The starting design is a nanobody modelled against a bacterial protein containing a polymerase beta nucleotidyltransferase domain. It lays its three binding loops, CDR1, CDR2 and CDR3, across a target helix and the neighboring strands and loops. None of the binders here has been made or tested, and all structures and binding effects are computed.

Target sequence: MTHLDKEAIKKDVVRCLAGAKEIRRIVVFGSFLTADAPNDIDVAVFQESKAPYLELAMKYRKMLRPVYRKIAVDVIPVRPEPEQTSFLGEIEAGEVVYER

Starting nanobody: QVQLQESGGGLVQAGGSLRLSCAASGSISIFNYMGWYRQAPGKQRELVAHSTRYGLTDYADSVKGRFTISRDNAKNTVYLQMNSLKPEDTAVYYCNAVRLLRGPGPYEYWGQGTQVTVSS

The two are predicted to dock like this:
């Protein structure tokens, strides 16, 4: 397998999600950022929709199909003011790839 | 293949409490979303509560503050604590779990349902 281009994958994530107007911020986090040959990409999507989280996850997974051809994707929708969890620290330490 | 089995339903007076359990035949740590839907006669199935593996929760507006979802990974069980029950909470409650995988689609798992009836 040839080199995985991490920068191109991050750009693809942003491009694929561009049609979802509710999105305010996209954060890549976890081992994708640190590993040389990551097995997956974790993507937190901060957004203002009133829809349930699973519904949003399914919507964003469908939009991210071109990225799935390159790497496994875990997409996590998050409301603007989520309850505090231990994993929020991991997301906050990630790389912001889109923000408005 | 994971199977889901609900328990804890029944008849309760308004203002009462019930705790629903959903036991999985395997590890629940593989599920990105796990929780509960309900369906009353003549109505569409609606989300009650979901818990993500990251600890985020999602509640229907009609149950916020009254219902609490929780996970017990050691017992492979998800609970729904239902307090201050109202007659409009009467429904069949279904355990639901979703595993998101690389590939064409997610795997969804459903329990068979447990009846909750709240009398006035």
């Amino acid at each position: 397998m040839t080199h995985l281009d991490k920068e191109a994958i991050k750009k693809d994530v942003v491009r694929c999600l561009a049609g979802a107007k509710e999105i305010r911020r996209i954060v890549v986090f976890g081992s994708f950022l640190t590993a040389d040959a990551p097995n997956d990409i974790d993507v937190a999507v901060f957004q203002e929709s009133k829809a349930p989280y699973l519904e949003l996850a399914m919507k964003y997974r469908k939009m991210l199909r071109p990225v799935y051809r390159k790497i496994a994707v875990d997409v996590i929708p998050v409301r603007p003011e989520p309850e505090q969890t231990s994993f929020l620290g991991e997301i906050e330490a990630g790389e912001v790839v889109y923000e408005r | 293949q994971v199977q889901l089995q609900e328990s804890g339903g029944g008849l309760v007076q308004a203002g009462g409490s019930l705790r629903l359990s959903c036991a999985a035949s395997g590890s629940i740590s593989i599920f990105n979303y796990m929780g509960w839907y309900r369906q009353a006669p003549g109505k569409q199935r609606e989300l009650v509560a979901h818990s993500t593996r990251y600890g985020l929760t999602d509640y229907a507006d009609s149950v916020k503050g009254r219902f609490t979802i929780s996970r017990d990974n050691a017992k492979n069980t998800v609970y729904l604590q239902m307090n201050s029950l109202k007659p409009e909470d009467t429904a069949v409650y279904y355990c639901n779990a979703v595993r998101l995988l690389r590939g064409p689609g997610p795997y969804e798992y459903w329990g068979q349902g447990t009846q909750v009836t709240v009398s006035s």

Residues are numbered sequentially along each chain, not by an antibody scheme. The binder's Tyr33, in CDR1, rests on the target's helical Tyr53, Leu54 and Ala57. In CDR2, binder Arg53 and Asp58 form salt bridges with target Asp74 and Arg79 respectively, while binder Tyr54 reaches target Asp74, Ile76 and Phe87. CDR3 lies farther along the helix, around target Met58 and Arg61. Each variant is built from, and compared with, the best design so far, called the working design.

What does Tyr33Phe + Tyr54His, in CDR1 and CDR2, do to the starting design?

Prediction: The modelled interaction gets stronger. Binder Phe33 covers the same helical patch without tyrosine's hydroxyl. Binder His54 keeps the hydrogen bond to target Asp74 and the packing on Ile76 and Phe87, but loses a backbone hydrogen bond with target Thr85. Binder Gly103 gains one with target Arg61. Neither mutation can be credited alone, and both enter the working design.

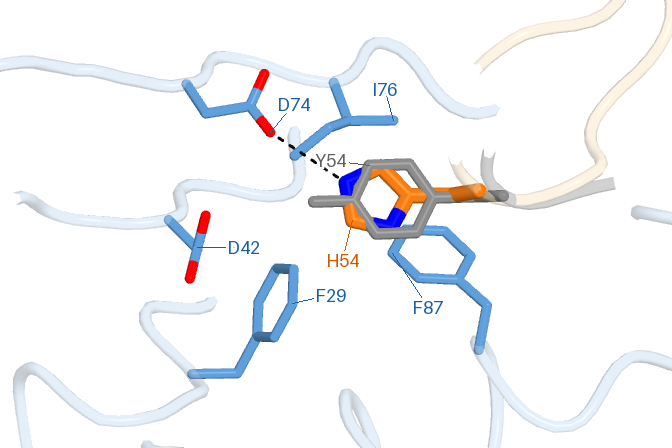
Tyr54His near target Asp74, Ile76 and Phe87, with the old side chain gray, the new one orange and target residues blue. Each close-up shows one of several predicted models, with close polar atoms joined by dashes; the discussion ignores those that don't recur across predictions.

How does the working design respond to Phe33His + Arg53Ser?

Prediction: This variant is a far poorer predicted binder, with no reliable pose. The mutations put a smaller, polar ring where binder Phe33 meets a largely nonpolar patch, and remove the charge that pairs with target Asp74. Either could be responsible, and neither is kept.

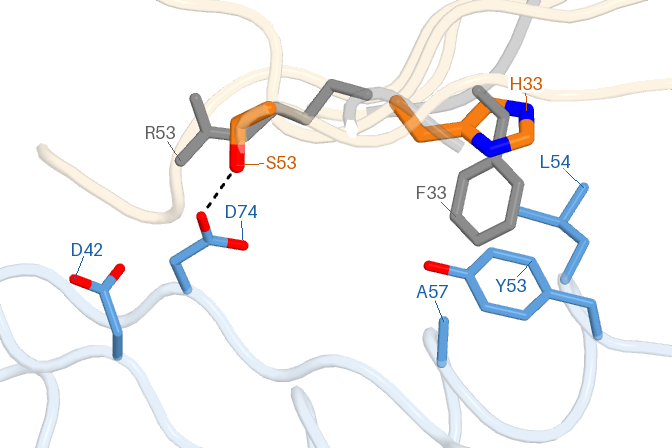
Phe33His + Arg53Ser with target Tyr53, Leu54, Ala57 and Asp74.

What happens with Phe33Asn alone?

Prediction: Predicted affinity falls sharply. Binder Asn33 retains target Tyr53 but loses Leu54 and Ala57. The nanobody shifts, forming some new contacts while its His50, His54 and Leu56 leave target Leu54, Ile76 and Val78 respectively. A short amide probably cannot fill the space of the phenyl ring, so Phe33 stays.

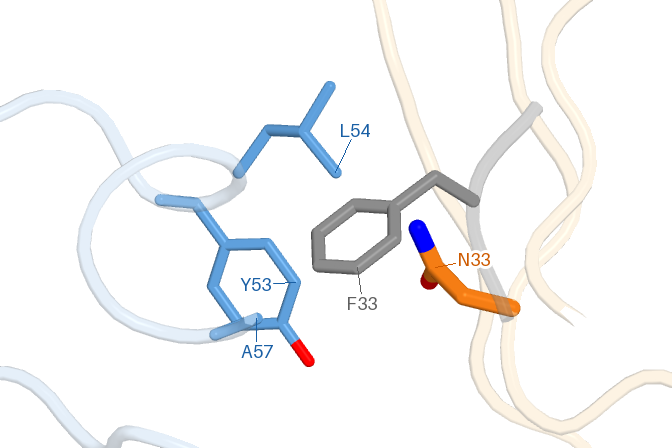
Phe33Asn beside target Tyr53, Leu54 and Ala57.

What is the effect of Pro106Tyr in CDR3?

Prediction: The mutation is predicted to be advantageous. Binder Tyr106 packs against target Met58, as the proline did. In addition, binder Leu100 now reaches Met58 and binder Gly105 makes a backbone hydrogen bond with target Arg61. Aromatic rings pair well with methionine, and removing proline's constraint may help the loop settle. Tyr106 is carried forward.

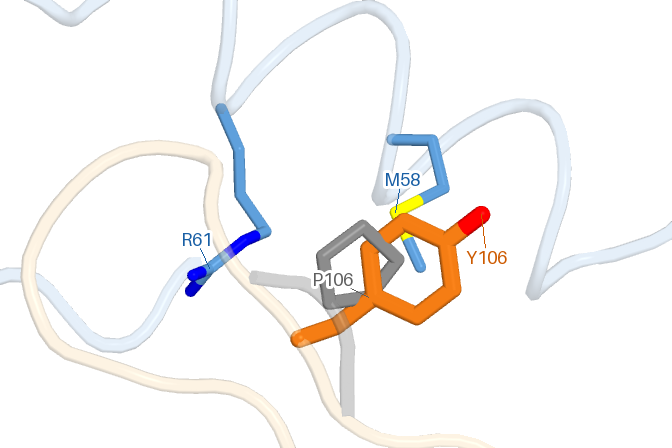
Pro106Tyr next to target Met58 and Arg61.

How does Leu100Phe, in the same loop, compare?

Prediction: It is predicted to be tolerated, with essentially no change. Binder Phe100 adds target Leu54 and Ala57 to the leucine's partners, Met58 and Arg61, and binder Pro104 reaches target Tyr68. The ring evidently fits, but broader contact need not bring a predicted gain. The working design keeps Leu100.

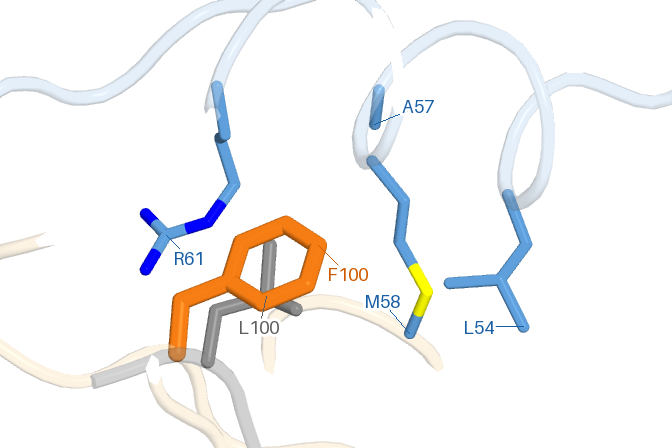
Leu100Phe among target Leu54, Ala57, Met58 and Arg61.

What follows from His54Val + Asp58Ile + Arg102Ile + Gly103Phe, across CDR2 and CDR3?

Prediction: The set is predicted to be severely damaging, and no dependable pose emerges. Binder Asp58 normally packs on target Pro52 and Tyr53, hydrogen-bonds to the Tyr53 backbone and pairs with target Arg79. Isoleucine cannot supply those polar bonds. The other mutations alter binder residues facing target Ile76 and Phe87, Ala72, and Arg61, so the cause remains open. All are discarded.

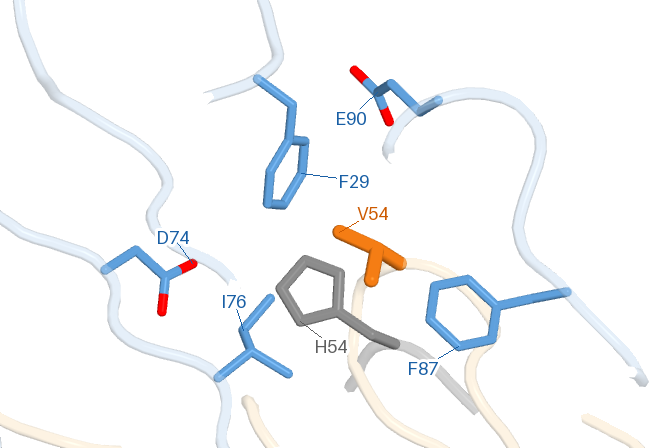
His54Val with target Phe29, Asp74, Ile76, Phe87 and Glu90.

Where does Phe33Met + Asp58Asn + Leu100Gly + Tyr106Trp leave the complex?

Prediction: Together they are predicted to destabilize it greatly. The pose moves, and binder Met33 holds only target Leu54. Binder Asn58 loses the aspartate's contacts, salt bridge included, and Gly100 merely grazes target Arg61. Binder Trp106 spreads over target Ala57, Met58 and Arg61, apparently without making up for these losses. The working design is unchanged.

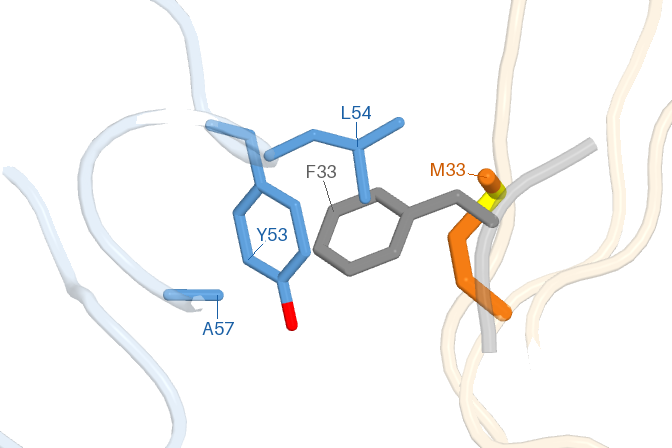
Phe33Met against target Tyr53, Leu54 and Ala57.

What about Asp58Val + Gly105Asn?

Prediction: The modelled interaction gets much weaker, and the nanobody cannot be placed with confidence. Valine offers no charge to target Arg79 and no side-chain hydrogen bond to the target's Tyr53 backbone. Asparagine might also disturb the binder's backbone bond from position 105 to target Arg61. The effects cannot be separated, and both mutations are dropped.

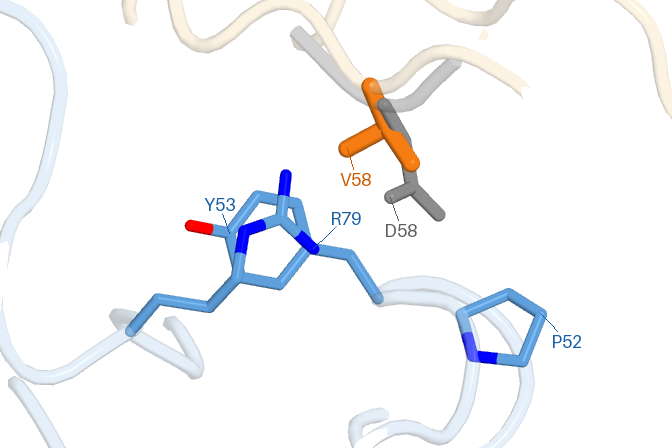
Asp58Val, laid onto the earlier design's pose, with target Pro52, Tyr53 and Arg79.

How does Leu56Thr + Pro104Gln fare?

Prediction: There is a large fall in predicted affinity. Binder Leu56 packs on target Tyr53 and Glu83 in the working design, whereas the shorter threonine only brushes the surface. Nearby, binder Thr57 loses backbone hydrogen bonds with target Arg79 and Glu83, and binder His54 trades target Phe87 for Phe29. Binder Gln104 gains target Lys62, but the likely loosening of CDR2 seems to matter more. Neither mutation is adopted.

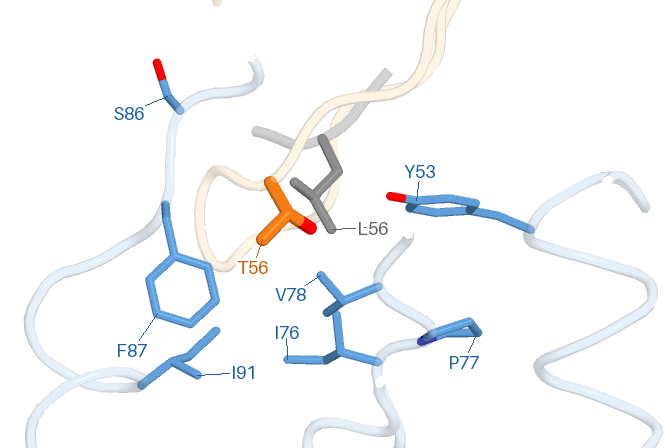
Leu56Thr near target Tyr53, Ile76, Val78, Phe87 and Ile91.

What does Asp58Glu + Gly105Phe do?

Prediction: The pair is predicted to be highly damaging. Binder Glu58 preserves the aspartate's contacts, yet binder Thr57 loses its backbone bonds and framework Leu47 leaves target Pro52. Binder Phe105 no longer hydrogen-bonds to target Arg61. The longer acid may displace its neighbors, and the bulky ring may distort CDR3. The working design stands.

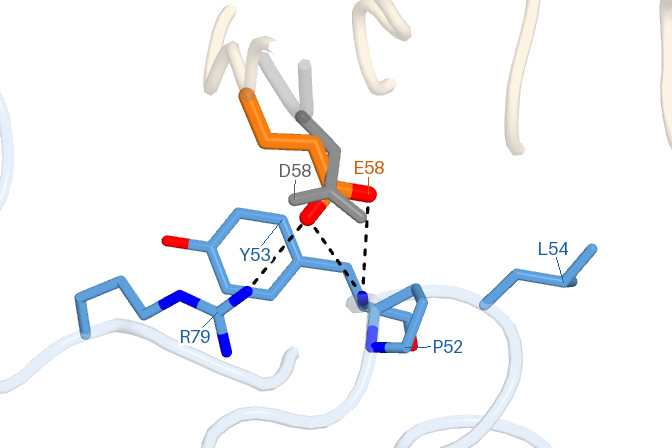
Asp58Glu with target Pro52, Tyr53, Leu54 and Arg79.

What is the result of Gly103Ser in CDR3?

Prediction: Predicted affinity stays about level. Binder Ser103 keeps the backbone hydrogen bond with target Arg61, and binder Pro104 picks up target Tyr68. Because the bond uses the binder's main chain, a small side chain can plausibly be added at little cost. The working design retains Gly103.

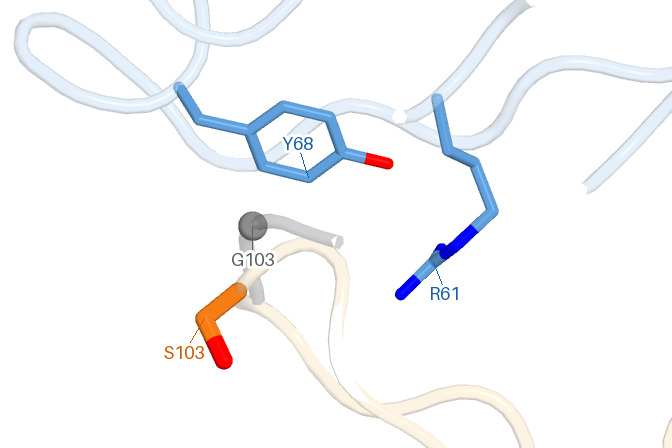
Gly103Ser near target Arg61 and Tyr68.

How does His54Tyr + Asp58Glu, both in CDR2, compare?

Prediction: The variant is a poorer predicted binder. Binder Tyr54 adds a hydrogen bond to target Asp74, and Glu58 again keeps the aspartate's contacts. However, binder Leu47 leaves target Pro52, binder Leu56 leaves target Tyr53, and binder Thr57 loses its bond with target Arg79. The Leu47 and Thr57 losses recur in both glutamate variants, suggesting that the acid's length matters, though it is never changed alone. His54 and Asp58 remain.

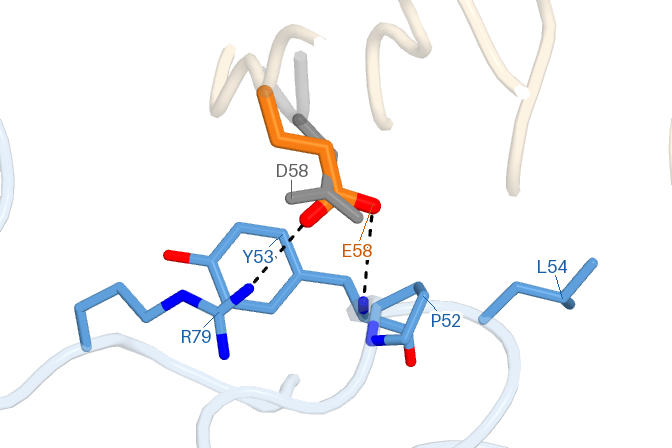
Asp58Glu, from the variant with His54Tyr, beside target Pro52, Tyr53, Leu54 and Arg79.

What comes of Val98Ala + Leu100Asp in CDR3?

Prediction: These mutations are predicted to destabilize the complex severely. Binder Ala98 still touches target Leu54, and binder Asp100 forms a salt bridge with target Arg61 but gives up Met58. In CDR2, binder Leu56, Thr57 and Asp58 also lose contacts. A new charge pair seems a poor exchange for nonpolar bulk over this helix, and the variant is set aside.

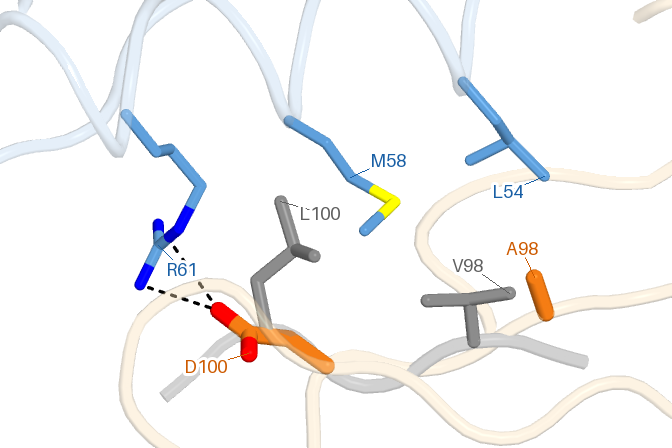
Val98Ala + Leu100Asp with target Leu54, Met58 and Arg61.

What happens when Phe31Leu + Leu100Phe + Gly103Ser + Gly105Ser are combined?

Prediction: Predicted affinity rises. Binder Phe100 lies on target Leu54, Ala57 and Arg61, and both serines preserve the backbone bonds with Arg61. Binder Arg102 gains a hydrogen bond to the backbone of target Asn39, and binder Pro104 settles against target Arg61 and Arg65, although binder Leu47 leaves target Pro52. Binder position 31, in CDR1, has no steady target contact before or after. Leu100Phe and Gly103Ser were each neutral alone, so the benefit may come from the other mutations or from the combination. All four join the working design.

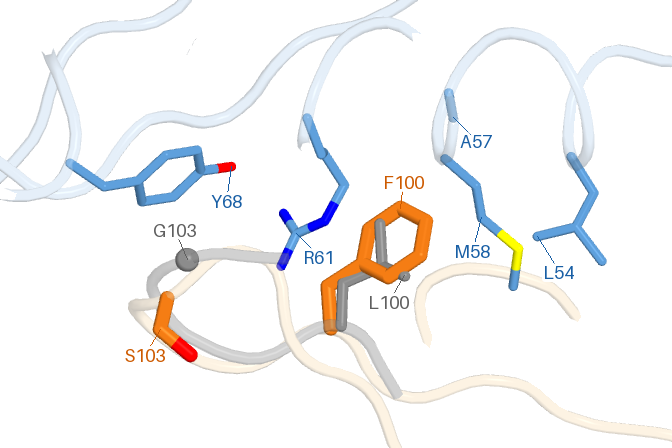
Leu100Phe and Gly103Ser with target Leu54, Ala57, Met58, Arg61 and Tyr68.

How does this design take Arg102Tyr + Ser103Thr?

Prediction: The pair is predicted to be tolerated, with no clear gain or loss. Binder Tyr102 gives up target Asn39 and Ala72 and only skims Tyr68, while binder Thr103 maintains the backbone bond with target Arg61. The arginine's contacts therefore look dispensable in this setting. The working design keeps Arg102 and Ser103.

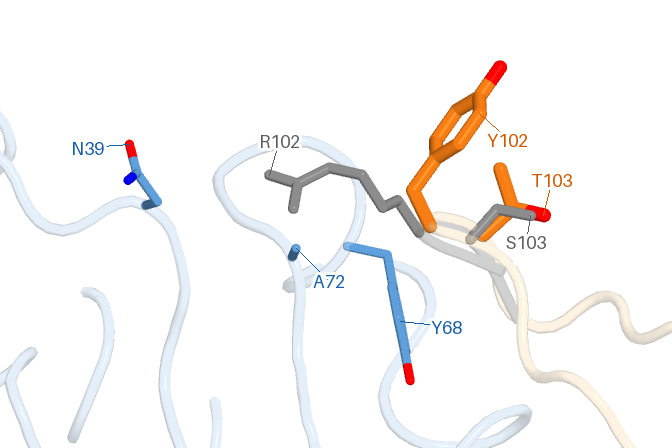
Arg102Tyr + Ser103Thr near target Asn39, Tyr68 and Ala72.

What is the effect of Leu101Met + Tyr106Pro?

Prediction: The modelled interaction gets weaker. Binder Met101 keeps the backbone bond with target Arg61, and binder Pro106 still meets target Met58. But binder His50 and Phe100 both leave target Leu54, and binder Arg102 loses target Asn39. New polar contacts with target Asp42 and Asp74 apparently do not compensate. The result fits the earlier preference for Tyr106, though Met101 may contribute, and neither mutation is kept.

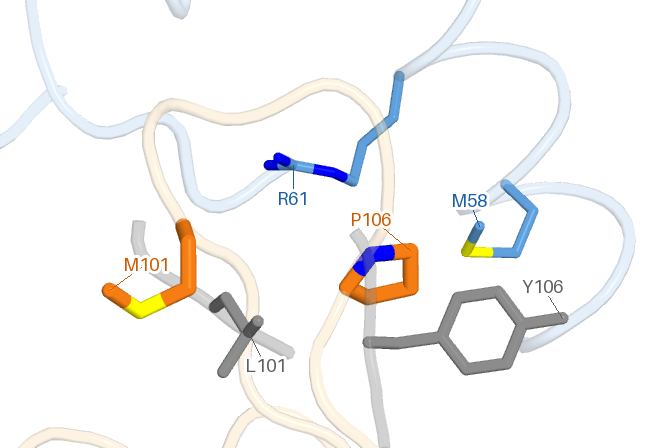
Leu101Met + Tyr106Pro beside target Met58 and Arg61.

What does Phe33Gln do in CDR1?

Prediction: It gives a much poorer predicted binder. Binder Gln33 makes only glancing contact with target Tyr53 and Leu54. CDR2 gains some contacts, but its His50, Leu56 and Asp58 lose their packing on target Leu54, Tyr53 and Pro52 respectively. A flexible, polar amide seems unable to support the surrounding interface as the ring does. Phe33 is retained.

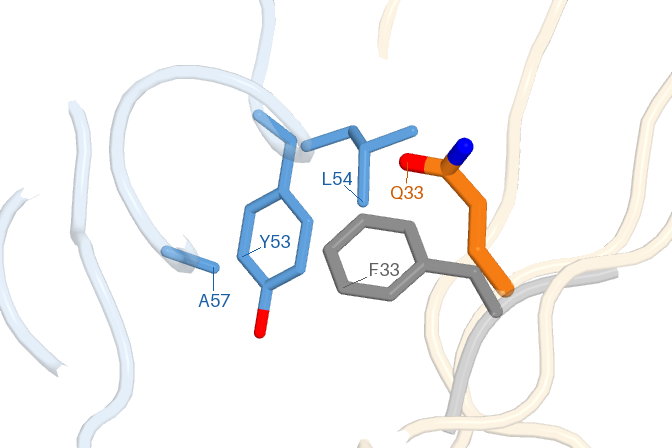
Phe33Gln with target Tyr53, Leu54 and Ala57.

And how does Phe33Asn behave in the current working design?

Prediction: The mutation is again predicted to be very damaging. Binder Asn33 scarcely reaches target Tyr53, and binder His50 loses target Leu54, while binder Thr52 moves onto target Tyr53. The remodelled CDR3 does not appear to relieve the need for a ring here, so Phe33 stays.

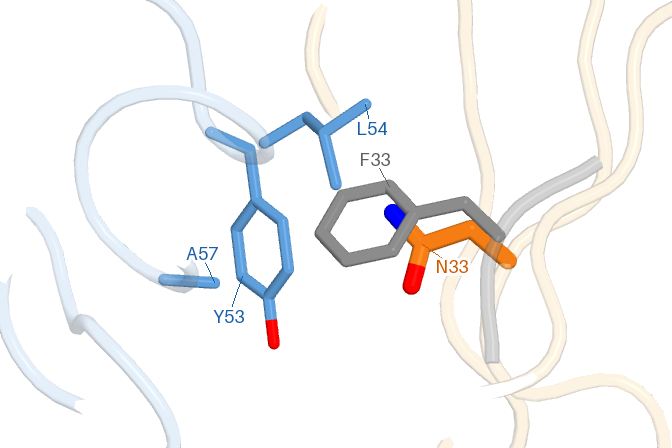
Phe33Asn, in the later working design, near target Tyr53, Leu54 and Ala57.

The best design overall carries Phe31Leu + Tyr33Phe + Tyr54His + Leu100Phe + Gly103Ser + Gly105Ser + Pro106Tyr. It is a far better predicted binder than the start, and its interface is modelled with confidence.

Final nanobody: QVQLQESGGGLVQAGGSLRLSCAASGSISILNFMGWYRQAPGKQRELVAHSTRHGLTDYADSVKGRFTISRDNAKNTVYLQMNSLKPEDTAVYYCNAVRFLRSPSYYEYWGQGTQVTVSS

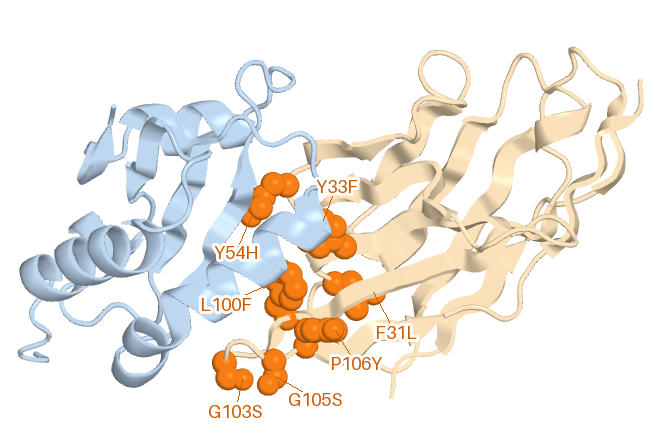
The whole final complex, with the target pale blue, the binder pale orange and side chains that differ from the start as orange spheres.

Against this target, the predictions favor nonpolar cover for the helix face formed by its Tyr53, Leu54, Ala57 and Met58. The clearest requirement is an aromatic ring at binder position 33, with phenylalanine in the best design. Binder Val98, leucine or phenylalanine at 100, and Tyr106 extend that cover. In CDR2, the predictions favor Asp58 facing target Arg79 and the Tyr53 backbone, alongside binder Arg53 paired with target Asp74, His54 against target Phe87, and Leu56 against target Tyr53, although these preferences rest on combined mutations. Target Arg61 is held by backbone hydrogen bonds from binder positions 101, 103 and 105, with small residues suiting the latter two, while position 102 appears more forgiving.

The predictions argue most directly against polar amides at binder position 33. With less certainty about the individual cause, they also disfavor replacing binder Asp58, even with glutamate, shortening Leu56, placing a bulky ring at 105, or trading the nonpolar packing at 98 and 100 for a salt bridge.